# Reading an antibody interface on a RidA family protein

A lysine on one strand of the target, a RidA family protein from Pseudomonadota, lies where the heavy (VH) and light (VL) domains of an antibody Fv meet. In the starting model it has a tryptophan and a leucine against it and a glutamate answering its charge. Every structure and binding effect here is computed, and none is measured.

The target's sequence is: MKYSSLLARAMLSFCAVHLSYAQAASVDTPAPFKKENIYGVWSKNIFADASIVQGAYKTIYIAGMAAEDPITGKIAHLGDFSAQCKMSYDKIRKVLQAQGGDMGDIVNMTSYVTDARNIKTYLECQKESLGTAPLPPNTFVNVSQLAWPGMMVEVQVTAVIPLKNTDQ

The starting Fv is: VH: QVQLQQPGAELVQPGTSVRLSCKASGYSFTFYWMHWVKQRPGQGLEWIGEIYPRSGRTNYNEKFKTKATLTVDKSSSTAYMQLSSLTSEDSAVYYCTRIGDSTTGLAYWGQGTLVTVSA VL: DIQMTQSPASLSASVGETVTITCRASGNIGNRLAWYQQKQGKSPQLLVYNNGMLADGVPSRFSGSESGTQYSLKINSLQPEDFGSYYCQHHGLNTKTFGSGTKLELK

The predicted pose of the binder on its target:
């Protein structure tokens, strides 16, 4: 082929130089892992307004957890909102721990109840279950029914776990 | 509740290294960044860097990247900063500090460790 | 990198006066600005975060405000316990930069 071989080689050489500079710049300062919660005033002891996560991490999307017995699926603790709530959070903790995480890795929650008059009991359960971990964003909603009769509360969370960085 | 305990003073020789400790209590140590701040006598505050104890991830002020090394011991809830190749410019108070429970600002501070690099 | 230019470096005032300390950011930092008080021989104490939010226990005579990239700490009706050093800080996601400080002294 006429050209163009010489011109093509010159153009490829020129492009290769530009790509080298671009790649060197892009790997010099990778975005660091960060996790930061933003809190409002009235709600600061209840939930975060946002969780900001940047850098390298894995995300764990957890199904809504409720008081189904893990083996049989039968609803445990019928009529006992507090016990159902604690069971829901215990299931979440077990899923997180199996993946090398824990409750402080939660970055978002949605809490479903069938009777919003239990909000005080729910908040006590949440505090006990999260301990001193940072409070994540949370949406609390009343629904007319959950999947099974007798189910009073269901909690769905998303968590992120920072990937190990060997920079010590 | 939240407490950050630091030794009061360290007297060290030039050219050596020192490891400063910060014992945390009253909170979930692994889920909060620990920050370190330098203050030379009569001077302002300088941010050194931070460590996330959950992962060991660190971020440094570029000025301190070769001077300071941040580590943690999760089992004892203790953060460490090693300062290397000490000179008189390293004589300062060093604070460990953490954001508030609901703030982006640094609300919890250790009492500081005075490092004196003696002639 | 964001630089914080704090002024004045020192300020003399009497009890009961109102003073203003300023920091200018070299770029847009939004509300990621905090103010600290440090009394001699003590650790810094957070006064203001997110530009205008008072930390717990801080008296309402302290207030933070902004105009563009200039941030101000106002102290109304100075009390004897307000004398000491004041620092602004850009508390960015990636960078943390303190201002050089303002020493507030009794006139």
């Amino acid at each position: 082929m006429k050209y163009s071989s010489l011109l093509a080689r010159a153009m490829l050489s020129f492009c290769a130089v530009h790509l080298s500079y671009a790649q060197a710049a892009s790997v010099d300062t990778p975005a660091p892992f960060k996790k930061e919660n933003i809190y409002g005033v009235w709600s600061k002891n209840i939930f975060a307004d946002a969780s900001i996560v940047q850098g390298a991490y894995k995300t764990i999307y957890i199904a809504g957890m409720a008081a189904e017995d893990p083996i049989t699926g039968k609803i445990a603790h019928l009529g006992d909102f507090s016990a159902q709530c604690k069971m829901s959070y215990d299931k979440i903790r077990k899923v997180l721990q199996a993946q090398g995480g824990d409750m402080g890795d939660i970055v978002n929650m949605t809490s479903y109840v069938t009777d919003a008059r239990n909000i005080k009991t729910y908040l006590e359960c949440q505090k006990e279950s999260l301990g001193t971990a940072p409070l994540p964003p949370n949406t609390f909603v009343n629904v007319s029914q959950l999947a099974w009769p007798g189910m009073m509360v269901e909690v769905q969370v998303t968590a992120v776990i920072p990937l190990k960085n060997t920079d010590q | 509740q939240v407490q950050l305990q630091q030794p009061g003073a360290e007297l060290v020789q030039p050219g050596t290294s020192v490891r400063l400790s910060c014992k945390a209590s009253g909170y979930s140590f692994t889920f909060y960044w620990m920050h370190w701040v330098k203050q030379r006598p009569g001077q302002g505050l300088e941010w050194i860097g931070e460590i996330y104890p959950r992962s060991g991830r660190t971020n440094y002020n570029e000025k301190f990247k070769t001077k300071a090394t941040l580590t943690v011991d999760k089992s004892s809830s203790t953060a460490y900063m090693q300062l290397s190749s000490l000179t008189s410019e390293d004589s300062a108070v060093y604070y460990c500090t953490r954001i508030g429970d609901s703030t982006t600002g640094l609300a919890y501070w250790g009492q500081g460790t005075l490092v004196t690099v003696s002639a | 990198d964001i630089q914080m230019t704090q002024s004045p470096a020192s300020l003399s005032a009497s009890v009961g006066e109102t003073v203003t300390i300023t920091c200018r950011a070299s770029g847009n930092i939004g509300n990621r600005l905090a103010w600290y008080q440090q009394k001699q021989g003590k650790s810094p104490q957070l006064l203001v975060y997110n530009n205008g939010m008072l930390a717990d226990g801080v008296p309402s005579r302290f207030s933070g405000s902004e105009s563009g990239t200039q941030y101000s700490l106002k102290i109304n009706s100075l009390q004897p316990e307000d004398f000491g050093s004041y620092y602004c800080q850009h508390h960015g996601l990636n960078t943390k930069t303190f201002g050089s400080g303002t020493k507030l002294e009794l006139k």

Numbering is sequential along each chain. Antibody residues carry VH or VL, and unmarked ones belong to the target. Each trial is compared with the parent sequence, the best design up to that point.

## VH Thr104→Val

What's the verdict on VH Thr104→Val? Strongly unfavourable, with much weaker predicted binding.

This CDR-H3 threonine only grazes Glu36 and Ile38. Valine has nearly the same shape, with a methyl replacing the hydroxyl. The hydroxyl may support the loop, but the variant cannot be placed reliably on the target, so the cause is uncertain.

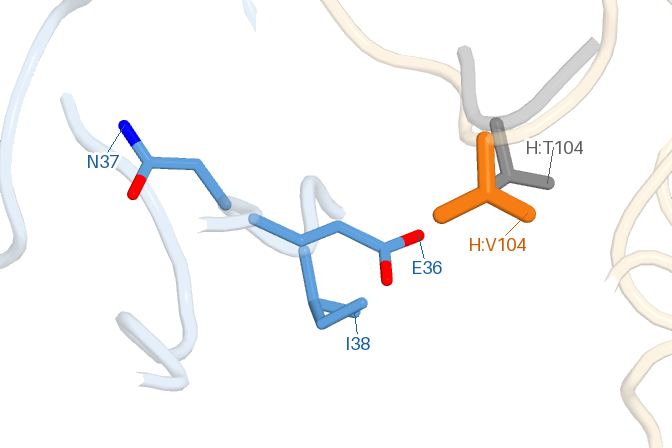
VH Thr104→Val beside Glu36, Asn37 and Ile38, with the old side chain gray, the new one orange and target residues blue. Throughout, dashed lines are the polar contacts of just the one model drawn; the text counts only contacts that most of the models share.

## VH Ser28→Gln

Is predicted binding worse or better with VH Ser28→Gln? Far worse.

The CDR-H1 serine hydrogen-bonds to Thr132, in a target loop, through both backbone and side chain. Glutamine's polar group sits farther out and may overshoot that partner. This is conjecture, since the model finds no trustworthy binding arrangement.

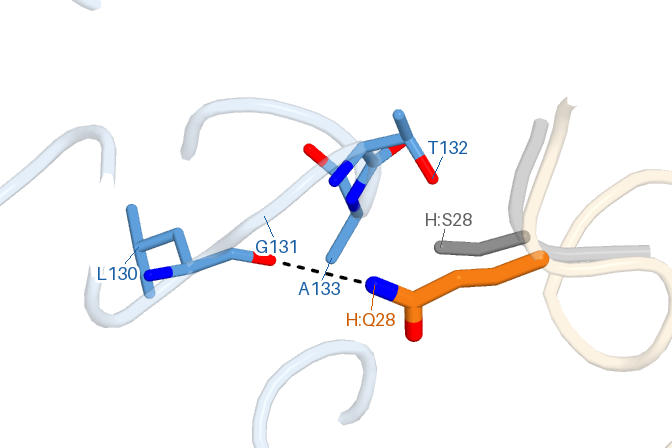
VH Ser28→Gln near Leu130, Gly131, Thr132 and Ala133.

## VH Arg57→Ile

Does VH Arg57→Ile help, hurt or do neither? It helps predicted binding greatly.

In CDR-H2, arginine lies against Phe33 and Asn165. Isoleucine keeps Phe33 and meets Lys164 instead. A compact, uncharged side chain plausibly suits an aromatic ring with a lysine nearby better than a long, positive one does. VH Asn59 leaves Pro32 and VH Ser102 loses its hydrogen bond to the Lys44 backbone, yet this becomes the parent sequence.

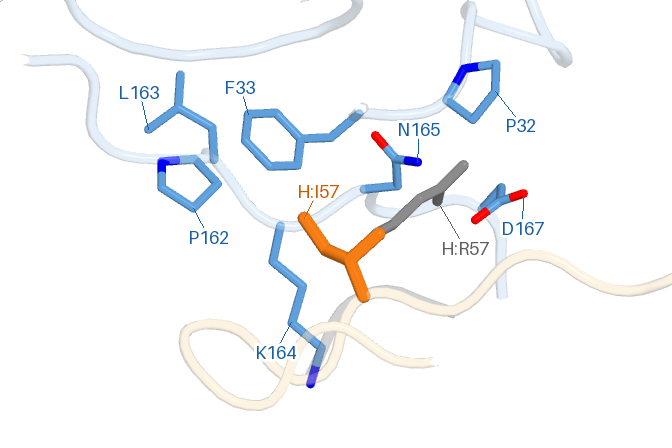
VH Arg57→Ile among Pro32, Phe33, Pro162, Lys164 and Asn165.

## VH Thr104→Val with VH Ile57

Where does VH Thr104→Val stand against this parent sequence? Far behind in predicted binding.

The threonine brushes Glu36, Asn37 and Ile38, and valine again leaves the placement unresolved. Such faint contacts don't explain the loss, but seeing it in both backgrounds suggests that the threonine matters.

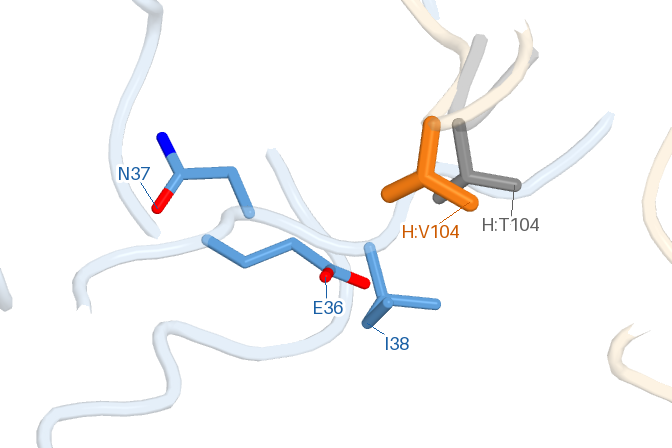
VH Thr104→Val, laid onto the earlier design's pose, beside Glu36, Asn37 and Ile38.

## VL Asp56→Tyr

How should we judge VL Asp56→Tyr? Unfavourably, as predicted binding weakens.

This CDR-L2 aspartate forms a salt bridge with Lys44, whereas the uncharged tyrosine finds no lasting partner. Elsewhere, VH Asn59 regains Pro32 and VH Arg54 leaves Pro162. The missing charge pair is the simplest explanation.

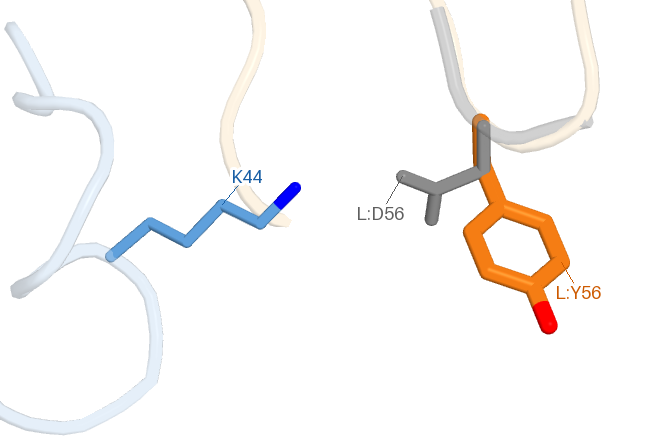
VL Asp56→Tyr beside Lys44.

## VH Arg54→Ser/VL Leu93→Met

Is binding worse or better with VH Arg54→Ser/VL Leu93→Met? Much worse, by prediction.

The CDR-H2 arginine forms a salt bridge with Asp105, hydrogen-bonds to the Gly100 backbone and rests on Pro162. Serine hardly reaches Asp105. In CDR-L3, methionine preserves leucine's backbone hydrogen bond to Lys34 and its packing against Lys34, Glu36, Ile52 and Gln54. Suspicion falls on losing the arginine, though neither mutation is tested alone.

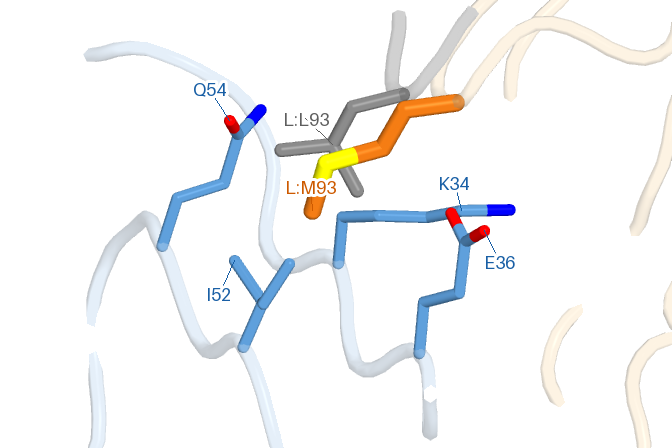
VL Leu93→Met among Lys34, Glu36, Ile52 and Gln54.

## VH Phe31→His/VH Ile57→Asp

How would you rate VH Phe31→His/VH Ile57→Asp? The pair helps predicted binding.

In CDR-H1, phenylalanine lies against Asp102, Gly104 and Pro134. Histidine keeps that packing and adds hydrogen bonds to Asp102 and the Gly104 backbone, as a polar ring can. The aspartate retains isoleucine's contacts with Phe33 and Lys164. Its charge may suit the lysine, although no salt bridge appears.

Elsewhere, VH Lys74 pairs with Asp167 and VH Ser102 recovers its bond to Lys44, while VH Ser28 loses one to Ala133 and VL Leu93 stops packing against Gln54. We cannot divide the credit between the mutations, and both enter the parent sequence.

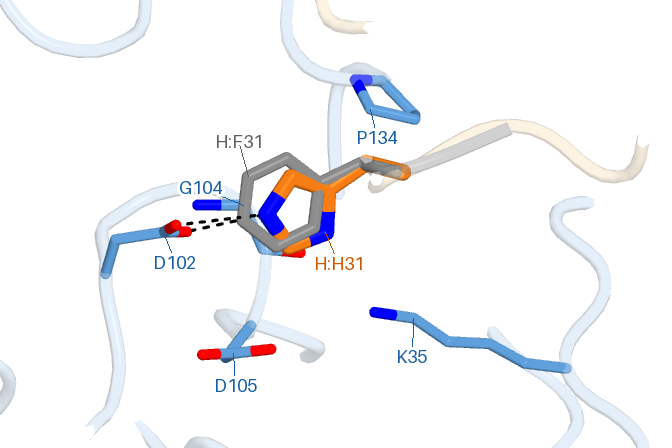
VH Phe31→His among Lys35, Asp102, Gly104, Asp105 and Pro134.

## VH Tyr27→Arg

Where does VH Tyr27→Arg stand relative to the parent sequence? Ahead, in the prediction.

The CDR-H1 tyrosine scarcely meets Thr132. Arginine packs against it and hydrogen-bonds to it through its own backbone, while VH Ser28 gives up its backbone bond. The gain may therefore reflect a better-seated loop more than the new charge. VL Met53 also gains Gly40, while VH Tyr52 leaves Pro162 and the VH Lys74 salt bridge disappears. The arginine is carried forward.

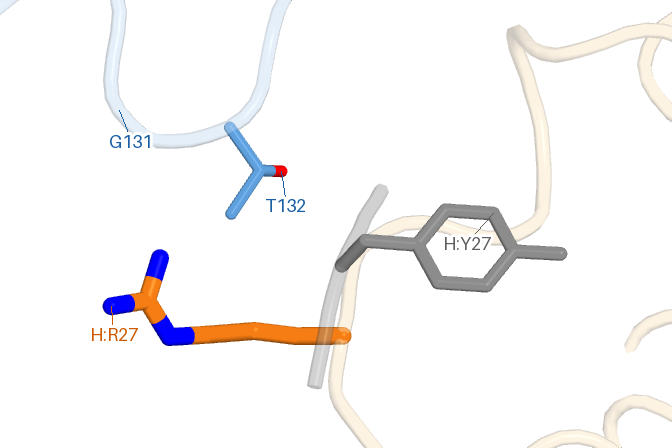
VH Tyr27→Arg beside Gly131 and Thr132.

## VH Ser55→Thr

What's the verdict on VH Ser55→Thr? Very unfavourable for predicted binding.

Both side chains rest on Pro162 from CDR-H2. However, VH His31, VH Tyr32 and VH Trp33 lose hydrogen bonds to the backbones of Gly104, Thr132 and Lys35, respectively. The extra methyl may crowd a tight spot and shift neighbouring CDR-H1.

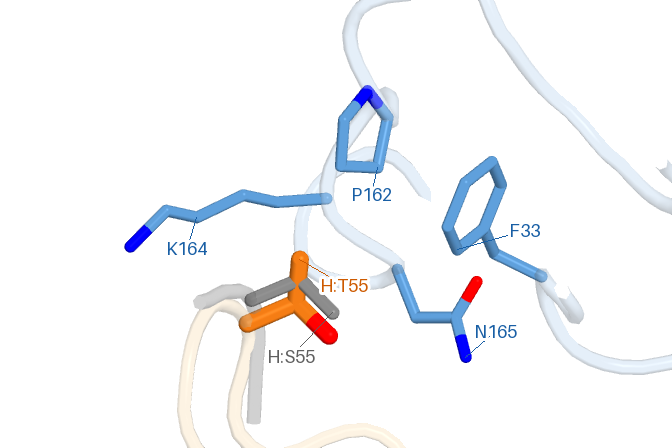
VH Ser55→Thr among Phe33, Pro162, Lys164 and Asn165.

## VH Glu50→His

Does VH Glu50→His make binding worse or better? Far worse, as modelled.

This CDR-H2 glutamate forms the salt bridge with Lys34, the lysine we began with. Histidine has no negative charge to offer and makes only glancing contact. A potentially repulsive approach between VL Lys96 and Lys34 also disappears, apparently too little to compensate.

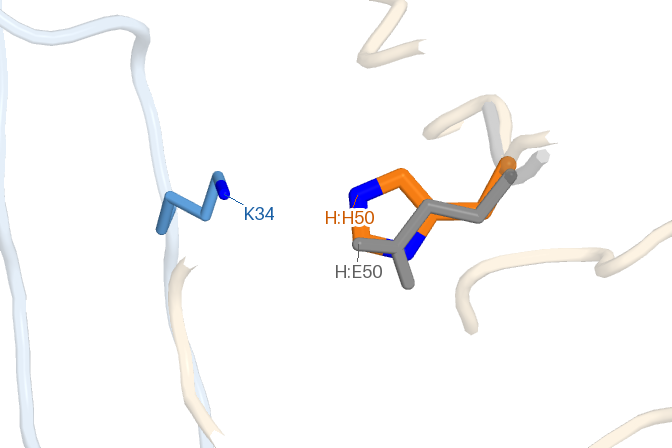
VH Glu50→His beside Lys34.

## VH Tyr32→Phe

Is VH Tyr32→Phe helpful, harmful or neutral? About neutral for predicted binding.

Removing the hydroxyl in CDR-H1 costs a hydrogen bond to the Thr132 backbone. The ring stays on Pro134, and VL Leu93 gains packing against Ile52. That hydrogen bond seems dispensable here, but with no clear gain the parent sequence keeps tyrosine.

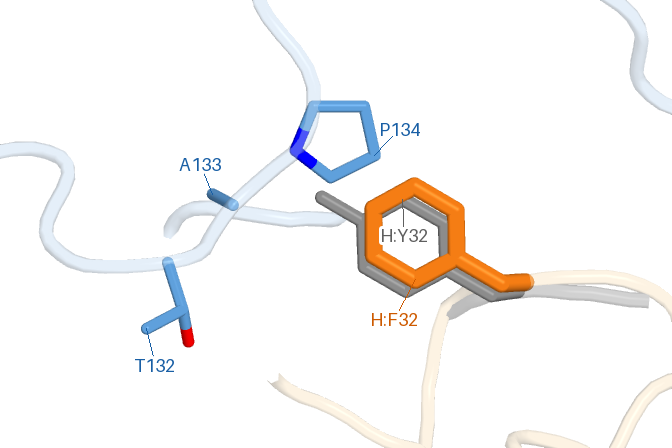
VH Tyr32→Phe beside Thr132, Ala133 and Pro134.

## VL Asn50→Gly

Where does VL Asn50→Gly leave us? Roughly level with the parent sequence in predicted binding.

The CDR-L2 asparagine just skims Tyr39, and glycine makes no persistent contact. This side chain probably contributes little, and the mutation is not adopted.

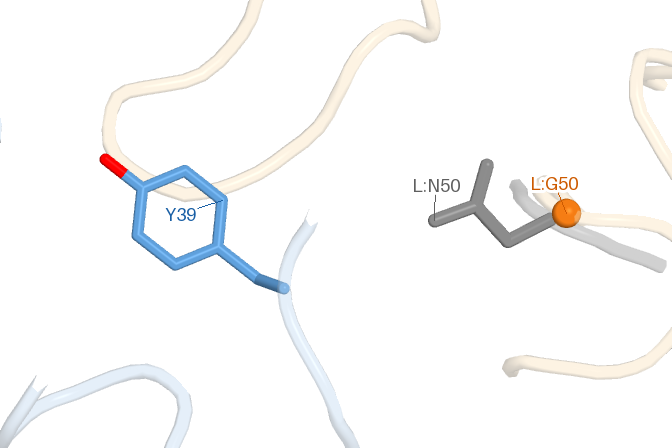
VL Asn50→Gly beside Tyr39.

## VL Leu93→Thr

What do we make of VL Leu93→Thr? It is unfavourable, with weaker predicted binding.

Threonine keeps the backbone hydrogen bond and packing at Lys34 but loses Glu36, and VH Asn59 loses its bond to the Phe33 backbone. Methionine retained the Glu36 contact earlier, so covering this strand seems to take a longer nonpolar side chain.

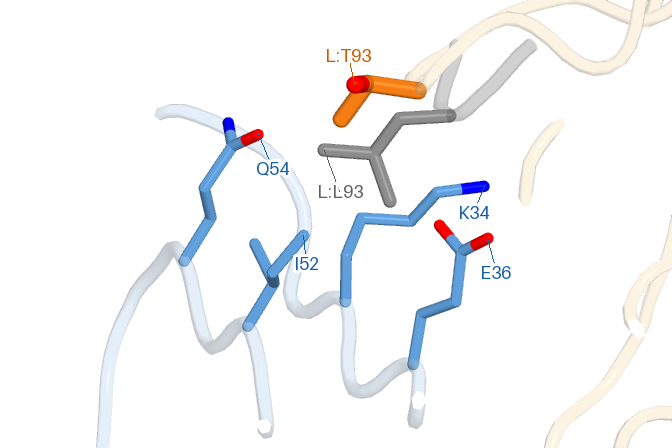
VL Leu93→Thr among Lys34, Glu36, Ile52 and Gln54.

## VH Tyr32→Phe/VH Ser55→Arg

Is predicted binding worse or better with VH Tyr32→Phe/VH Ser55→Arg? Much worse.

The arginine stays on Pro162 and adds a salt bridge with Asp105. Yet the phenylalanine only grazes Thr132 and Pro134, VH His31 loses Gly104, and VH Trp33 leaves Phe33. Since the phenylalanine alone is about neutral, the arginine is the likelier cause, perhaps in combination with it. As with threonine, added bulk here seems to unsettle CDR-H1.

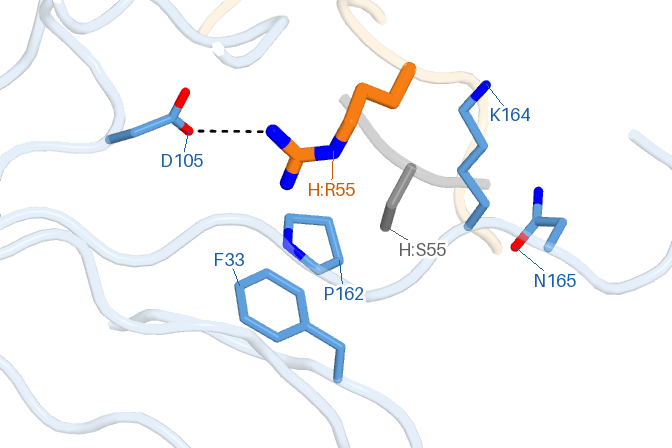
VH Ser55→Arg among Phe33, Asp105, Pro162, Lys164 and Asn165.

## VH Asp57→Tyr

How does VH Asp57→Tyr rate? It hurts predicted binding.

Aspartate sits against Phe33 and Lys164. Tyrosine spreads across Pro32, Phe33 and Asn165 and hydrogen-bonds to Asn165, but abandons Lys164, while VH Arg27 stops packing on Thr132. The original arginine also reached toward Asn165, which suggests that compact residues beside Lys164 fit better.

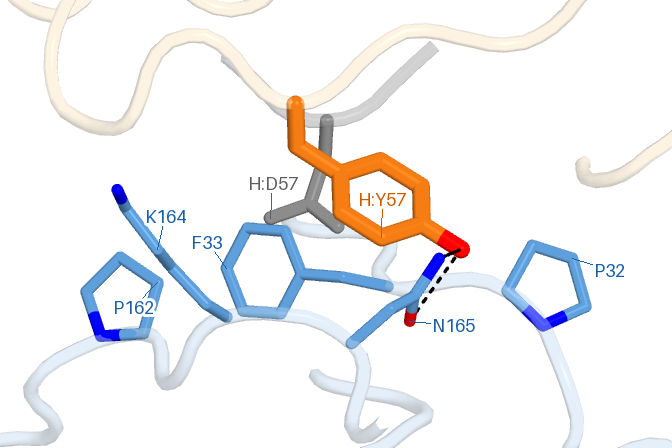
VH Asp57→Tyr among Pro32, Phe33, Pro162, Lys164 and Asn165.

## What this target wants

The best design carries VH Tyr27→Arg/VH Phe31→His/VH Arg57→Asp. Its predicted binding is far better than that of the starting Fv, and its interface is modelled with confidence.

Its sequence is: VH: QVQLQQPGAELVQPGTSVRLSCKASGRSFTHYWMHWVKQRPGQGLEWIGEIYPRSGDTNYNEKFKTKATLTVDKSSSTAYMQLSSLTSEDSAVYYCTRIGDSTTGLAYWGQGTLVTVSA VL: DIQMTQSPASLSASVGETVTITCRASGNIGNRLAWYQQKQGKSPQLLVYNNGMLADGVPSRFSGSESGTQYSLKINSLQPEDFGSYYCQHHGLNTKTFGSGTKLELK

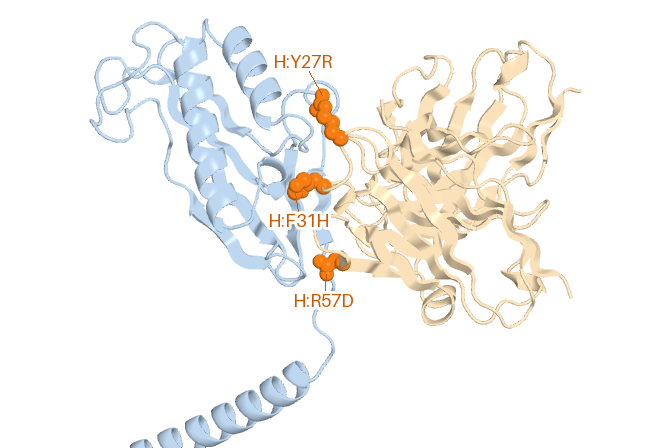
The whole final complex, with the target pale blue, the binder pale orange and side chains that differ from the start as orange spheres.

The predictions favor keeping the charge pairs: VH Glu50 with Lys34, VL Asp56 with Lys44 and, less directly tested, VH Arg54 with Asp105. Along the strand, they favor a long nonpolar side chain such as VL Leu93 over Lys34 and Glu36, with VH Thr104 retained nearby.

In CDR-H1, they favor VH Arg27 and the small VH Ser28 against Thr132, and either tyrosine or phenylalanine at VH 32 against Pro134. The polar ring of VH His31 appears to suit Asp102 and Gly104, although it is tested only alongside VH Asp57. In CDR-H2, they favor the small VH Ser55 on Pro162 and a compact residue at VH 57 beside Phe33 and Lys164.

They argue against breaking those salt bridges, replacing VH Thr104 with valine, shortening VL Leu93, enlarging the serines at VH 28 and VH 55, or putting a long side chain at VH 57, even when the larger residue makes a new bond.